# Sixteen-position-free notes on a nanobody against a bacterial acetyltransferase

The target is a bacterial acetyltransferase of the GNAT family.

Target sequence: MRQIEIVQAGIESLEMLMEWRMEVLRHVFVLPEDASIEELERANLRYYRQQIPQGGHVACFARVDGETVGCGGVCIYEEMPSPDNPNGRCAYLMNIYCREPYRHQGIGRVIVRWLVGQALDRGIKKIYLETTDSGRSLYKSVGFQEMKDMMHIVY

Starting nanobody, numbered sequentially rather than by an antibody scheme: QVQLQESGGGLVQAGGSLRLSCAVSGSFSSIEWMGWYRQAPGKQREFVASIFGGGGTIYRDSVKGRFTISRDNAKNTVYLQMNSLKPEDTAVYYCNALVFLPGGTGTLSDYWGQGTQVTVSS

This is the structural model for those sequences.
Amino acid sequence: MRQIEIVQAGIESLEMLMEWRMEVLRHVFVLPEDASIEELERANLRYYRQQIPQGGHVACFARVDGETVGCGGVCIYEEMPSPDNPNGRCAYLMNIYCREPYRHQGIGRVIVRWLVGQALDRGIKKIYLETTDSGRSLYKSVGFQEMKDMMHIVY
Amino acid sequence: QVQLQESGGGLVQAGGSLRLSCAVSGSFSSIEWMGWYRQAPGKQREFVASIFGGGGTIYRDSVKGRFTISRDNAKNTVYLQMNSLKPEDTAVYYCNALVFLPGGTGTLSDYWGQGTQVTVSS
């Protein structure tokens, strides 16, 4: 049984937030080492500066034995209210990541549970994410299920 | 040093009801998450329902509308009211809790109960 500390990261932690966000982008999206990501870096900096103070993003870090080993985030935004989502609020999980030495030890599940809890505490029940095949069992174990009626435009 | 005790399982006819309980005891400061999983013979353990410290609830689609999870904060006990039971609900039901450890550090640890058998006959 692993003891895991979850620390909410506000704007005071912007430097650390950016460091981890860039790490996730390079590893999860398999970017070439020589790829220029300066535009993405500036865009994420603007996103954090704008969204965190106004409640549009909740971020966290996971720590084990005092070492930061993982991160996660939830984007909070609005859609048009409907009977399926009367308050129109949405939560979209992103940036769920754990460094390789700490994977498969339940840390990702704790991060996800904590973020879902943050969304539910805010009255948000429309909670979703995008995942690869390798992440499905983790998200199913927290209560996520496949969402069938979504479409996108390929460009 | 944290223990979860399930109770309330048993044998019931299809269409019947059972209420499971899970009491949390030991050294912890608060409960972030409590939930129920189930495991039928030869199958993997699957999520059933959960309740978060703030009161929010999540259900597996196949039980939504039939099962209700609730919590008594004074007793540190979670309940699963299972109505309109089907033979497919037959399984060992396990309680799981994610708790904050004492010391005010935001340190979380999760614990499992021993399980309680639910058998639904046709």

Every structure and outcome here comes from computer prediction, and none is a laboratory measurement.

Mutant 1. Would ordering F52Y/L101S/L108M give me a better predicted binder than the starting design? F52 in CDR2 lies against target R113, V116, G117 and L120. In CDR3, L101 touches target Q3, while L108 makes a backbone hydrogen bond with target I4 and packs against target I6 and V110. Result: No, an equivalent one. Y52 keeps the same partners, S101 only grazes Q3, and M108 lets go of V110. The binder's D110 gains a salt bridge to target R113, which may offset the lost packing. The start remains the working design.

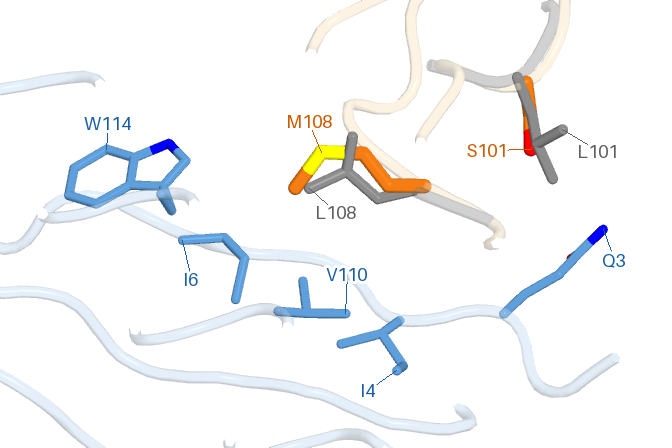
L108M and L101S near target Q3, I4, I6, V110 and W114, with old side chains gray, new ones orange and target residues blue. Dashes in these pictures mark polar contacts in a single prediction; the text counts only contacts that most of the models share.

Mutant 2. Gain, loss or no change from I58G/S109Y/D110E? I58 in CDR2 rests on target L120. In CDR3, S109 brushes target M1, R2 and Q3, and D110 forms a salt bridge with target R109. Result: A large predicted loss. The mutant has no reliable placement on the target, so there are no new contacts to read and no way to single out one substitution.

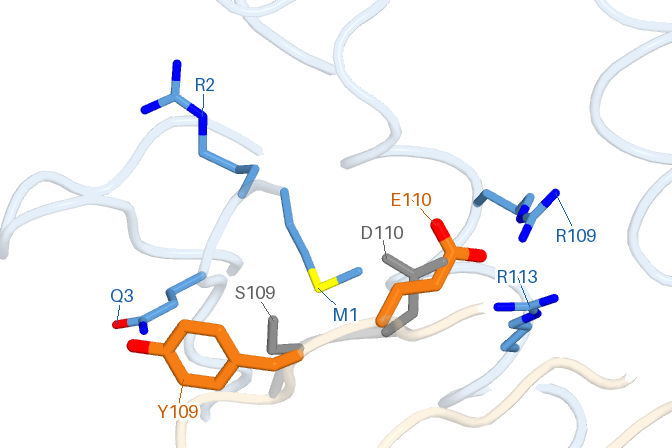
D110E and S109Y laid onto the earlier design's pose, near target M1, R2, Q3, R109 and R113.

Mutant 3. True or false: is T107I predicted to bind less tightly than the working design? T107 in CDR3 makes only glancing contact with target Q3, I4 and E5. Result: False; it is predicted to bind more tightly. I107 packs against Q3 and E5, and the binder's D110 adds a salt bridge to target R113. Isoleucine suits an extended backbone and probably covers the carbon stems of these polar side chains better than threonine does. T107I joins the working design.

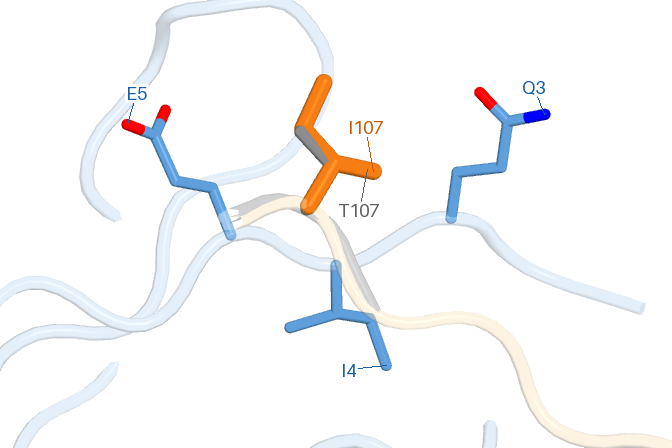
T107I beside target Q3, I4 and E5.

Mutant 4. Is I58Y/L108V/Y111N favourable or unfavourable for binding? I58 touches target L120, L108 sits against target I4, I6 and V110, and Y111 in CDR3 leans on target M1. Result: Strongly unfavourable in the prediction, with no dependable pose. Three hydrophobic contacts are altered together, and any of them could be responsible.

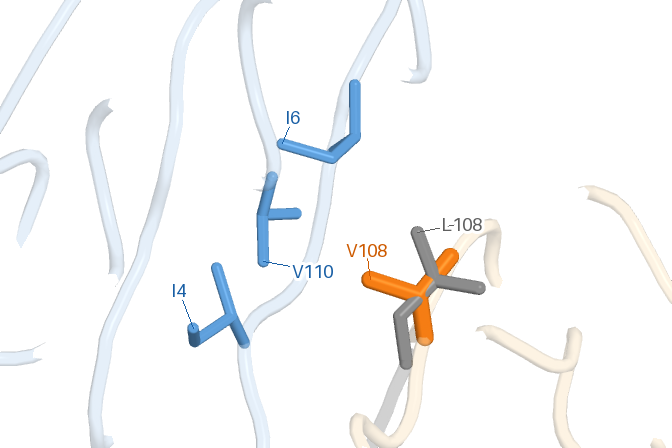
L108V with target I4, I6 and V110.

Mutant 5. Is G54R/Y59S/D110M harmful or helpful to the complex? In CDR2, G54 skims target D121 and the backbone of Y59 hydrogen-bonds to target Q145. D110 pairs with target R109 and R113. Result: Predicted to be very harmful. Again the model cannot settle on a pose. Methionine cannot form salt bridges, which makes D110M a suspect, but the CDR2 substitutions may contribute too.

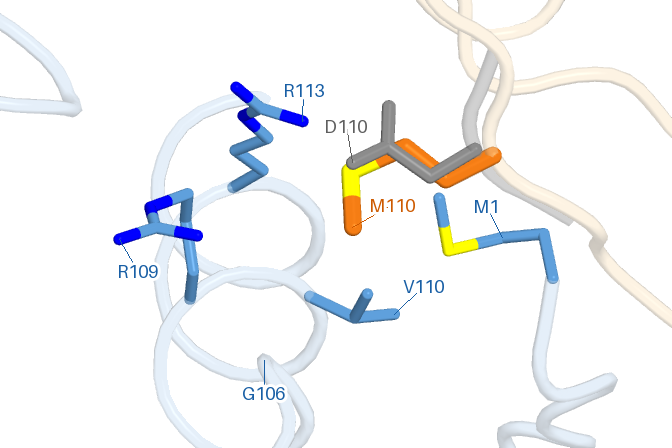
D110M among target M1, G106, R109, V110 and R113.

Mutant 6. How does E32L change affinity for the target? E32 in CDR1 hardly reaches target W114. Result: It is predicted to raise affinity a great deal. L32 packs against W114, although the binder's I58 loses its contact with target L120. A tryptophan ring is probably a much better neighbour for leucine than for a carboxylate, which is costly to pull out of water. E32L is carried forward alongside T107I.

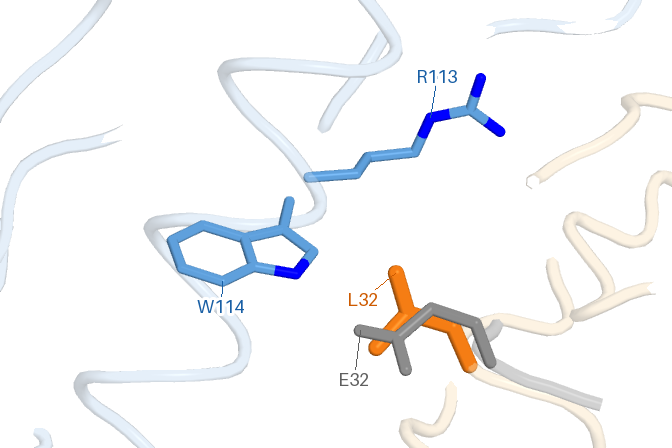
E32L next to target R113 and W114.

Mutant 7. Would ordering G106R give me a better predicted binder than I have now? G106 in CDR3 makes a backbone-to-backbone hydrogen bond with target I6. Result: No, an equivalent one. R106 keeps that bond, packs against target E5 and V7, and forms a salt bridge with E5. It also comes close to the positive charge of target R63, which may cancel the benefit. The working design keeps its glycine.

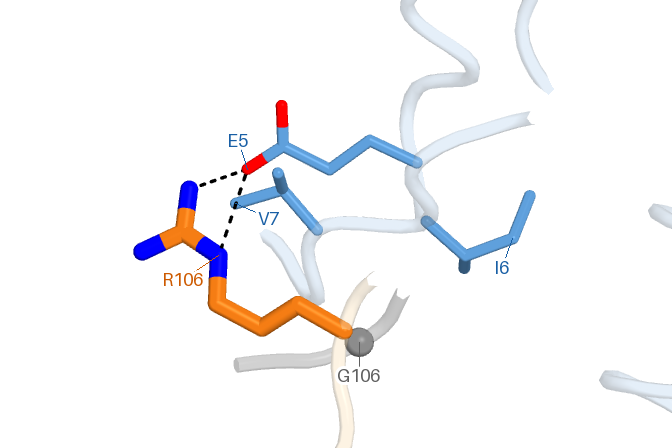
G106R alongside target E5, I6 and V7.

Mutant 8. Gain, loss or no change from L108Y? L108 bonds to the backbone of target I4 and packs against target I6 and V110. Result: A predicted loss. Y108 retains I4 and I6 but trades V110 for target W114, and the binder's L32 loses its own contact with W114. The larger ring seems to compete for a surface that L32 already covers well.

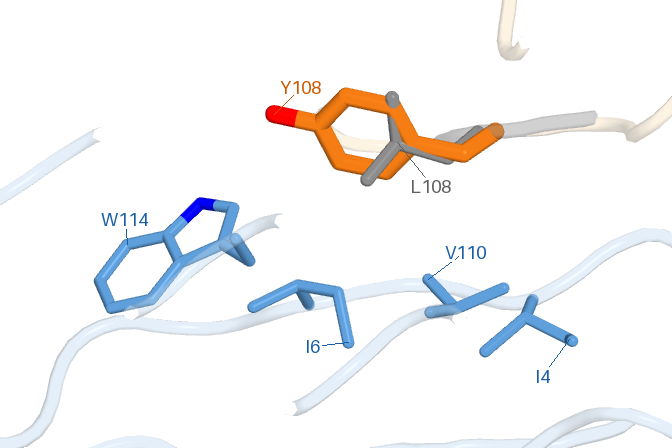
L108Y with target I4, I6, V110 and W114.

Mutant 9. True or false: is D110S predicted to bind less tightly than the working design? D110 holds salt bridges to target R109 and R113. Result: True, it is predicted to bind less tightly. S110 touches target M1 but makes neither bridge, and the binder's Y37 and N96 lose their hydrogen bonds to R109, with Y37 turning to R113. The negative charge probably both attracts the arginines and holds R109 in place for its other partners.

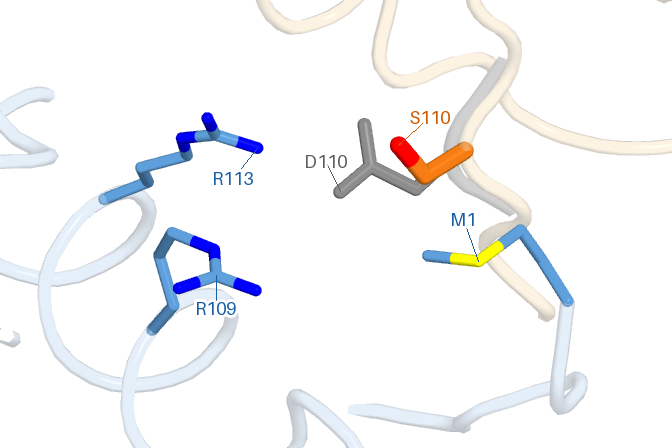
D110S near target M1, R109 and R113.

Mutant 10. Is F52Y/G106R/L108Y favourable or unfavourable for binding? F52 covers target V116, G117 and L120, and G106 bonds to the backbone of target I6. L108 contacts target I4, I6 and V110. Result: Unfavourable, as predicted by the model. Y52 adds target R113, R106 forms a salt bridge with target E5, and Y108 packs against and hydrogen-bonds to target W114 while leaving V110. L108Y is the likeliest cause, since it fares worse alone, and the added contacts do not rescue it.

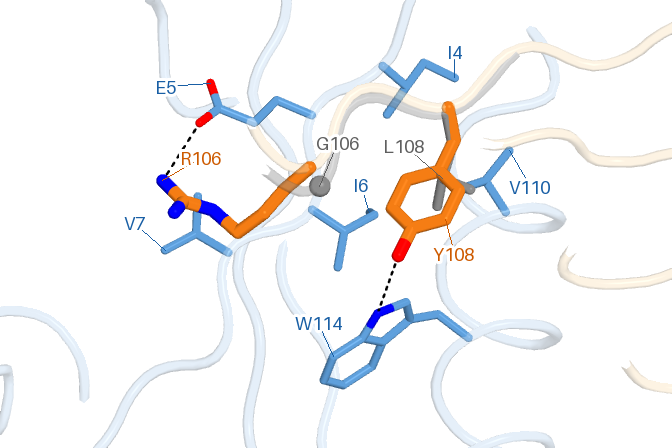
L108Y and G106R with target I4, E5, I6, V7, V110 and W114.

Mutant 11. Is L98F harmful or helpful to the complex? L98 in CDR3 packs against target V110 and R113. Result: Neither; it is predicted to be roughly neutral. F98 keeps V110 and exchanges R113 for target I4. The nanobody shifts, gaining contacts from L32 to target R113 and from T105 to target Q3, while Y37 and F47 stop packing on target S141. The ring appears to be accommodated through trades that balance out, and L98 stays.

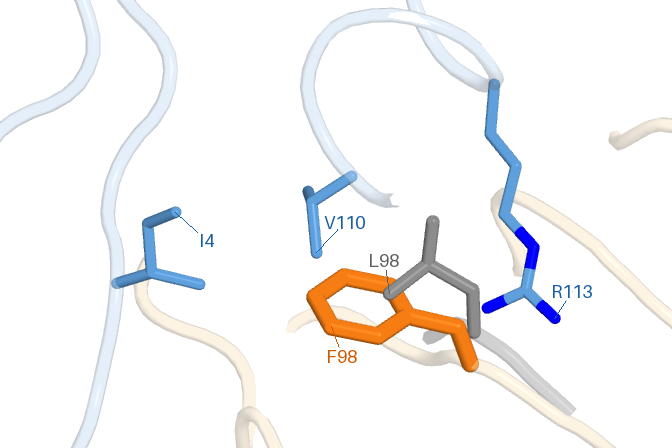
L98F with target I4, V110 and R113.

Mutant 12. How does F52V change affinity for the target? F52 lies across target V116, G117 and L120. Result: Predicted affinity is about unchanged. V52 keeps G117 and L120, and the binder's W33 takes over V116. The binder's I58 also returns to L120, and its G54 backbone bonds to target D121. Neighbours seem able to make up for the missing ring, but the substitution is not kept.

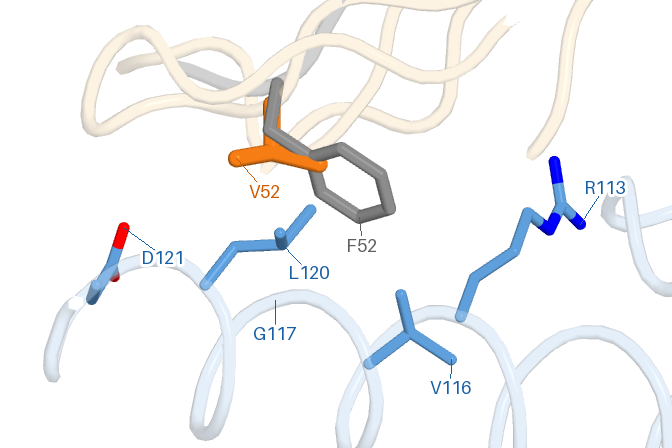
F52V near target R113, V116, G117, L120 and D121.

Mutant 13. Would ordering I107S/S109F/D110M give me a better predicted binder than I have now? I107 rests on target E5, S109 grazes target M1 and R2, and D110 bridges target R109 and R113. Result: No, a far worse one. S107 hydrogen-bonds to target Q3, F109 touches M1 and Q3, and M110 touches M1. Both salt bridges vanish, as do the hydrogen bonds from the binder's Y37 and N96 to R109. Losing the charge and the helpful isoleucine plausibly explains the drop, though their shares cannot be separated.

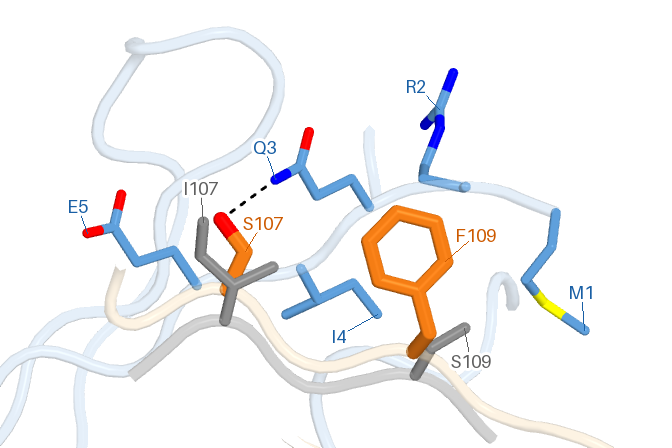
I107S and S109F along target M1, R2, Q3, I4 and E5.

Mutant 14. Gain, loss or no change from L98V? L98 sits against target V110 and R113. Result: A large predicted loss. V98 reaches only R113, and the binder also loses contacts from F47 to target S141, I58 to target G143, and N96 to target R109. Leucine and phenylalanine both reach V110, so valine is probably too short and leaves a gap in the middle of the interface.

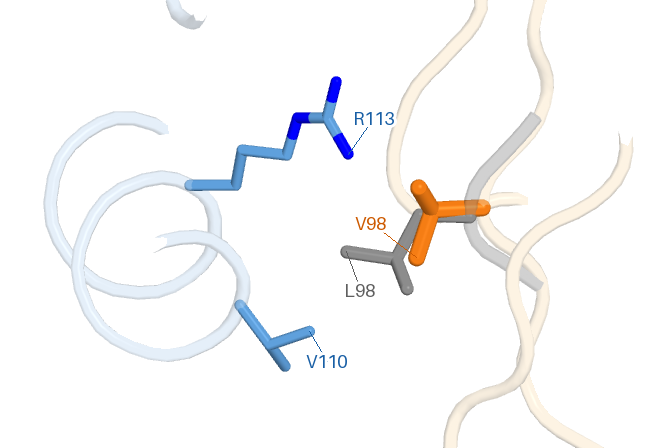
L98V facing target V110 and R113.

Mutant 15. True or false: is W33V/G56S/D110E predicted to bind less tightly than the working design? W33 in CDR1 packs against target R113, G56 in CDR2 just brushes target L120, and D110 pairs with target R109 and R113. Result: False; it is predicted to bind more tightly. V33 still touches R113, S56 packs on L120, and E110 keeps both salt bridges while reaching target M1. The binder's Y111 loses M1, and its N96 loses R109. No substitution can take the credit alone, but glutamate is evidently tolerated at 110, so the loss in mutant 2 probably involves its other changes. All three enter the working design.

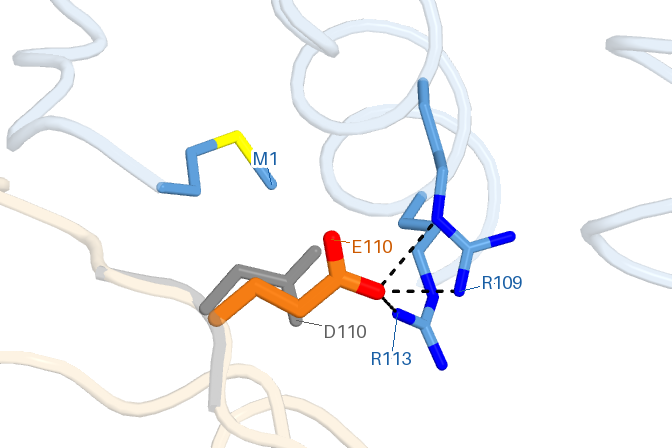
D110E with target M1, R109 and R113.

Mutant 16. Is F52Y/F100Q/S109V favourable or unfavourable for binding? F52 contacts target V116, G117 and L120. In CDR3, F100 skims target W114 and S109 skims target M1 and R2. Result: Neither; the prediction looks neutral. Y52 keeps the same partners, Q100 makes no lasting contact, and V109 packs on target M1 and Q3. These modest changes may matter little or may cancel, and the working design stands.

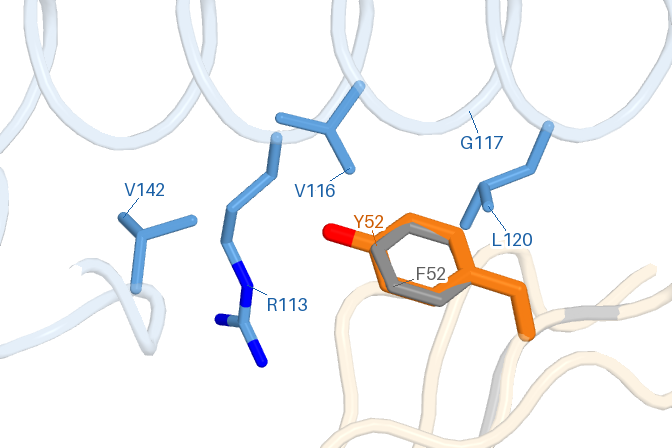
F52Y near target R113, V116, G117, L120 and V142.

The best design is mutant 15, which carries E32L/W33V/G56S/T107I/D110E. It has a confidently modelled interface and is predicted to bind far better than the start.

Final sequence: QVQLQESGGGLVQAGGSLRLSCAVSGSFSSILVMGWYRQAPGKQREFVASIFGGGSTIYRDSVKGRFTISRDNAKNTVYLQMNSLKPEDTAVYYCNALVFLPGGTGILSEYWGQGTQVTVSS

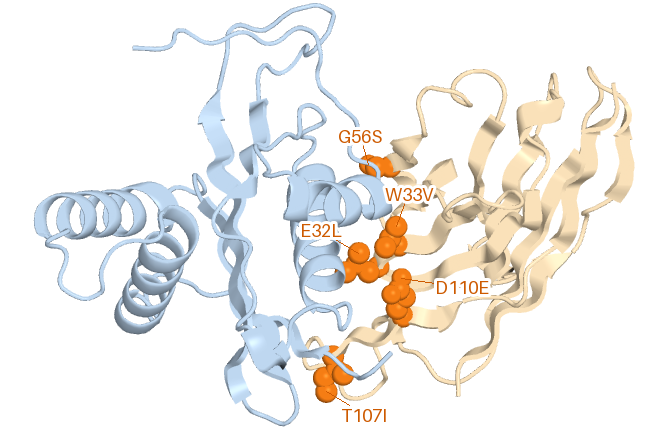
The whole final complex, with the target pale blue, the binder pale orange and side chains that differ from the start as orange spheres.

What does this target want from a binder? The predictions favor hydrophobic cover for the helix bearing target V110 and W114. That means leucine at binder position 32 against W114, a side chain at 98 long enough to reach V110 (leucine or phenylalanine), and leucine at 108 against target I6 and V110. They also favor an acid, aspartate or glutamate, at binder position 110 to pair with target R109 and R113.

Along the target's N-terminal strand, the favored design makes backbone hydrogen bonds from binder 106 and 108, with isoleucine at 107 lying over target Q3 and E5. The binder's Y37, F47, Y59 and D61 hold the stretch from target S141 to Q145, though none is tested alone. Binder position 52 is forgiving, with phenylalanine, tyrosine and valine all tolerated against target G117 and L120.

The predictions argue against an uncharged residue at binder position 110, valine at 98, tyrosine at 108 and a return to glutamate at 32. Extra contacts are not enough by themselves: even a new salt bridge from binder 106 brings no predicted gain, perhaps because a like charge sits nearby.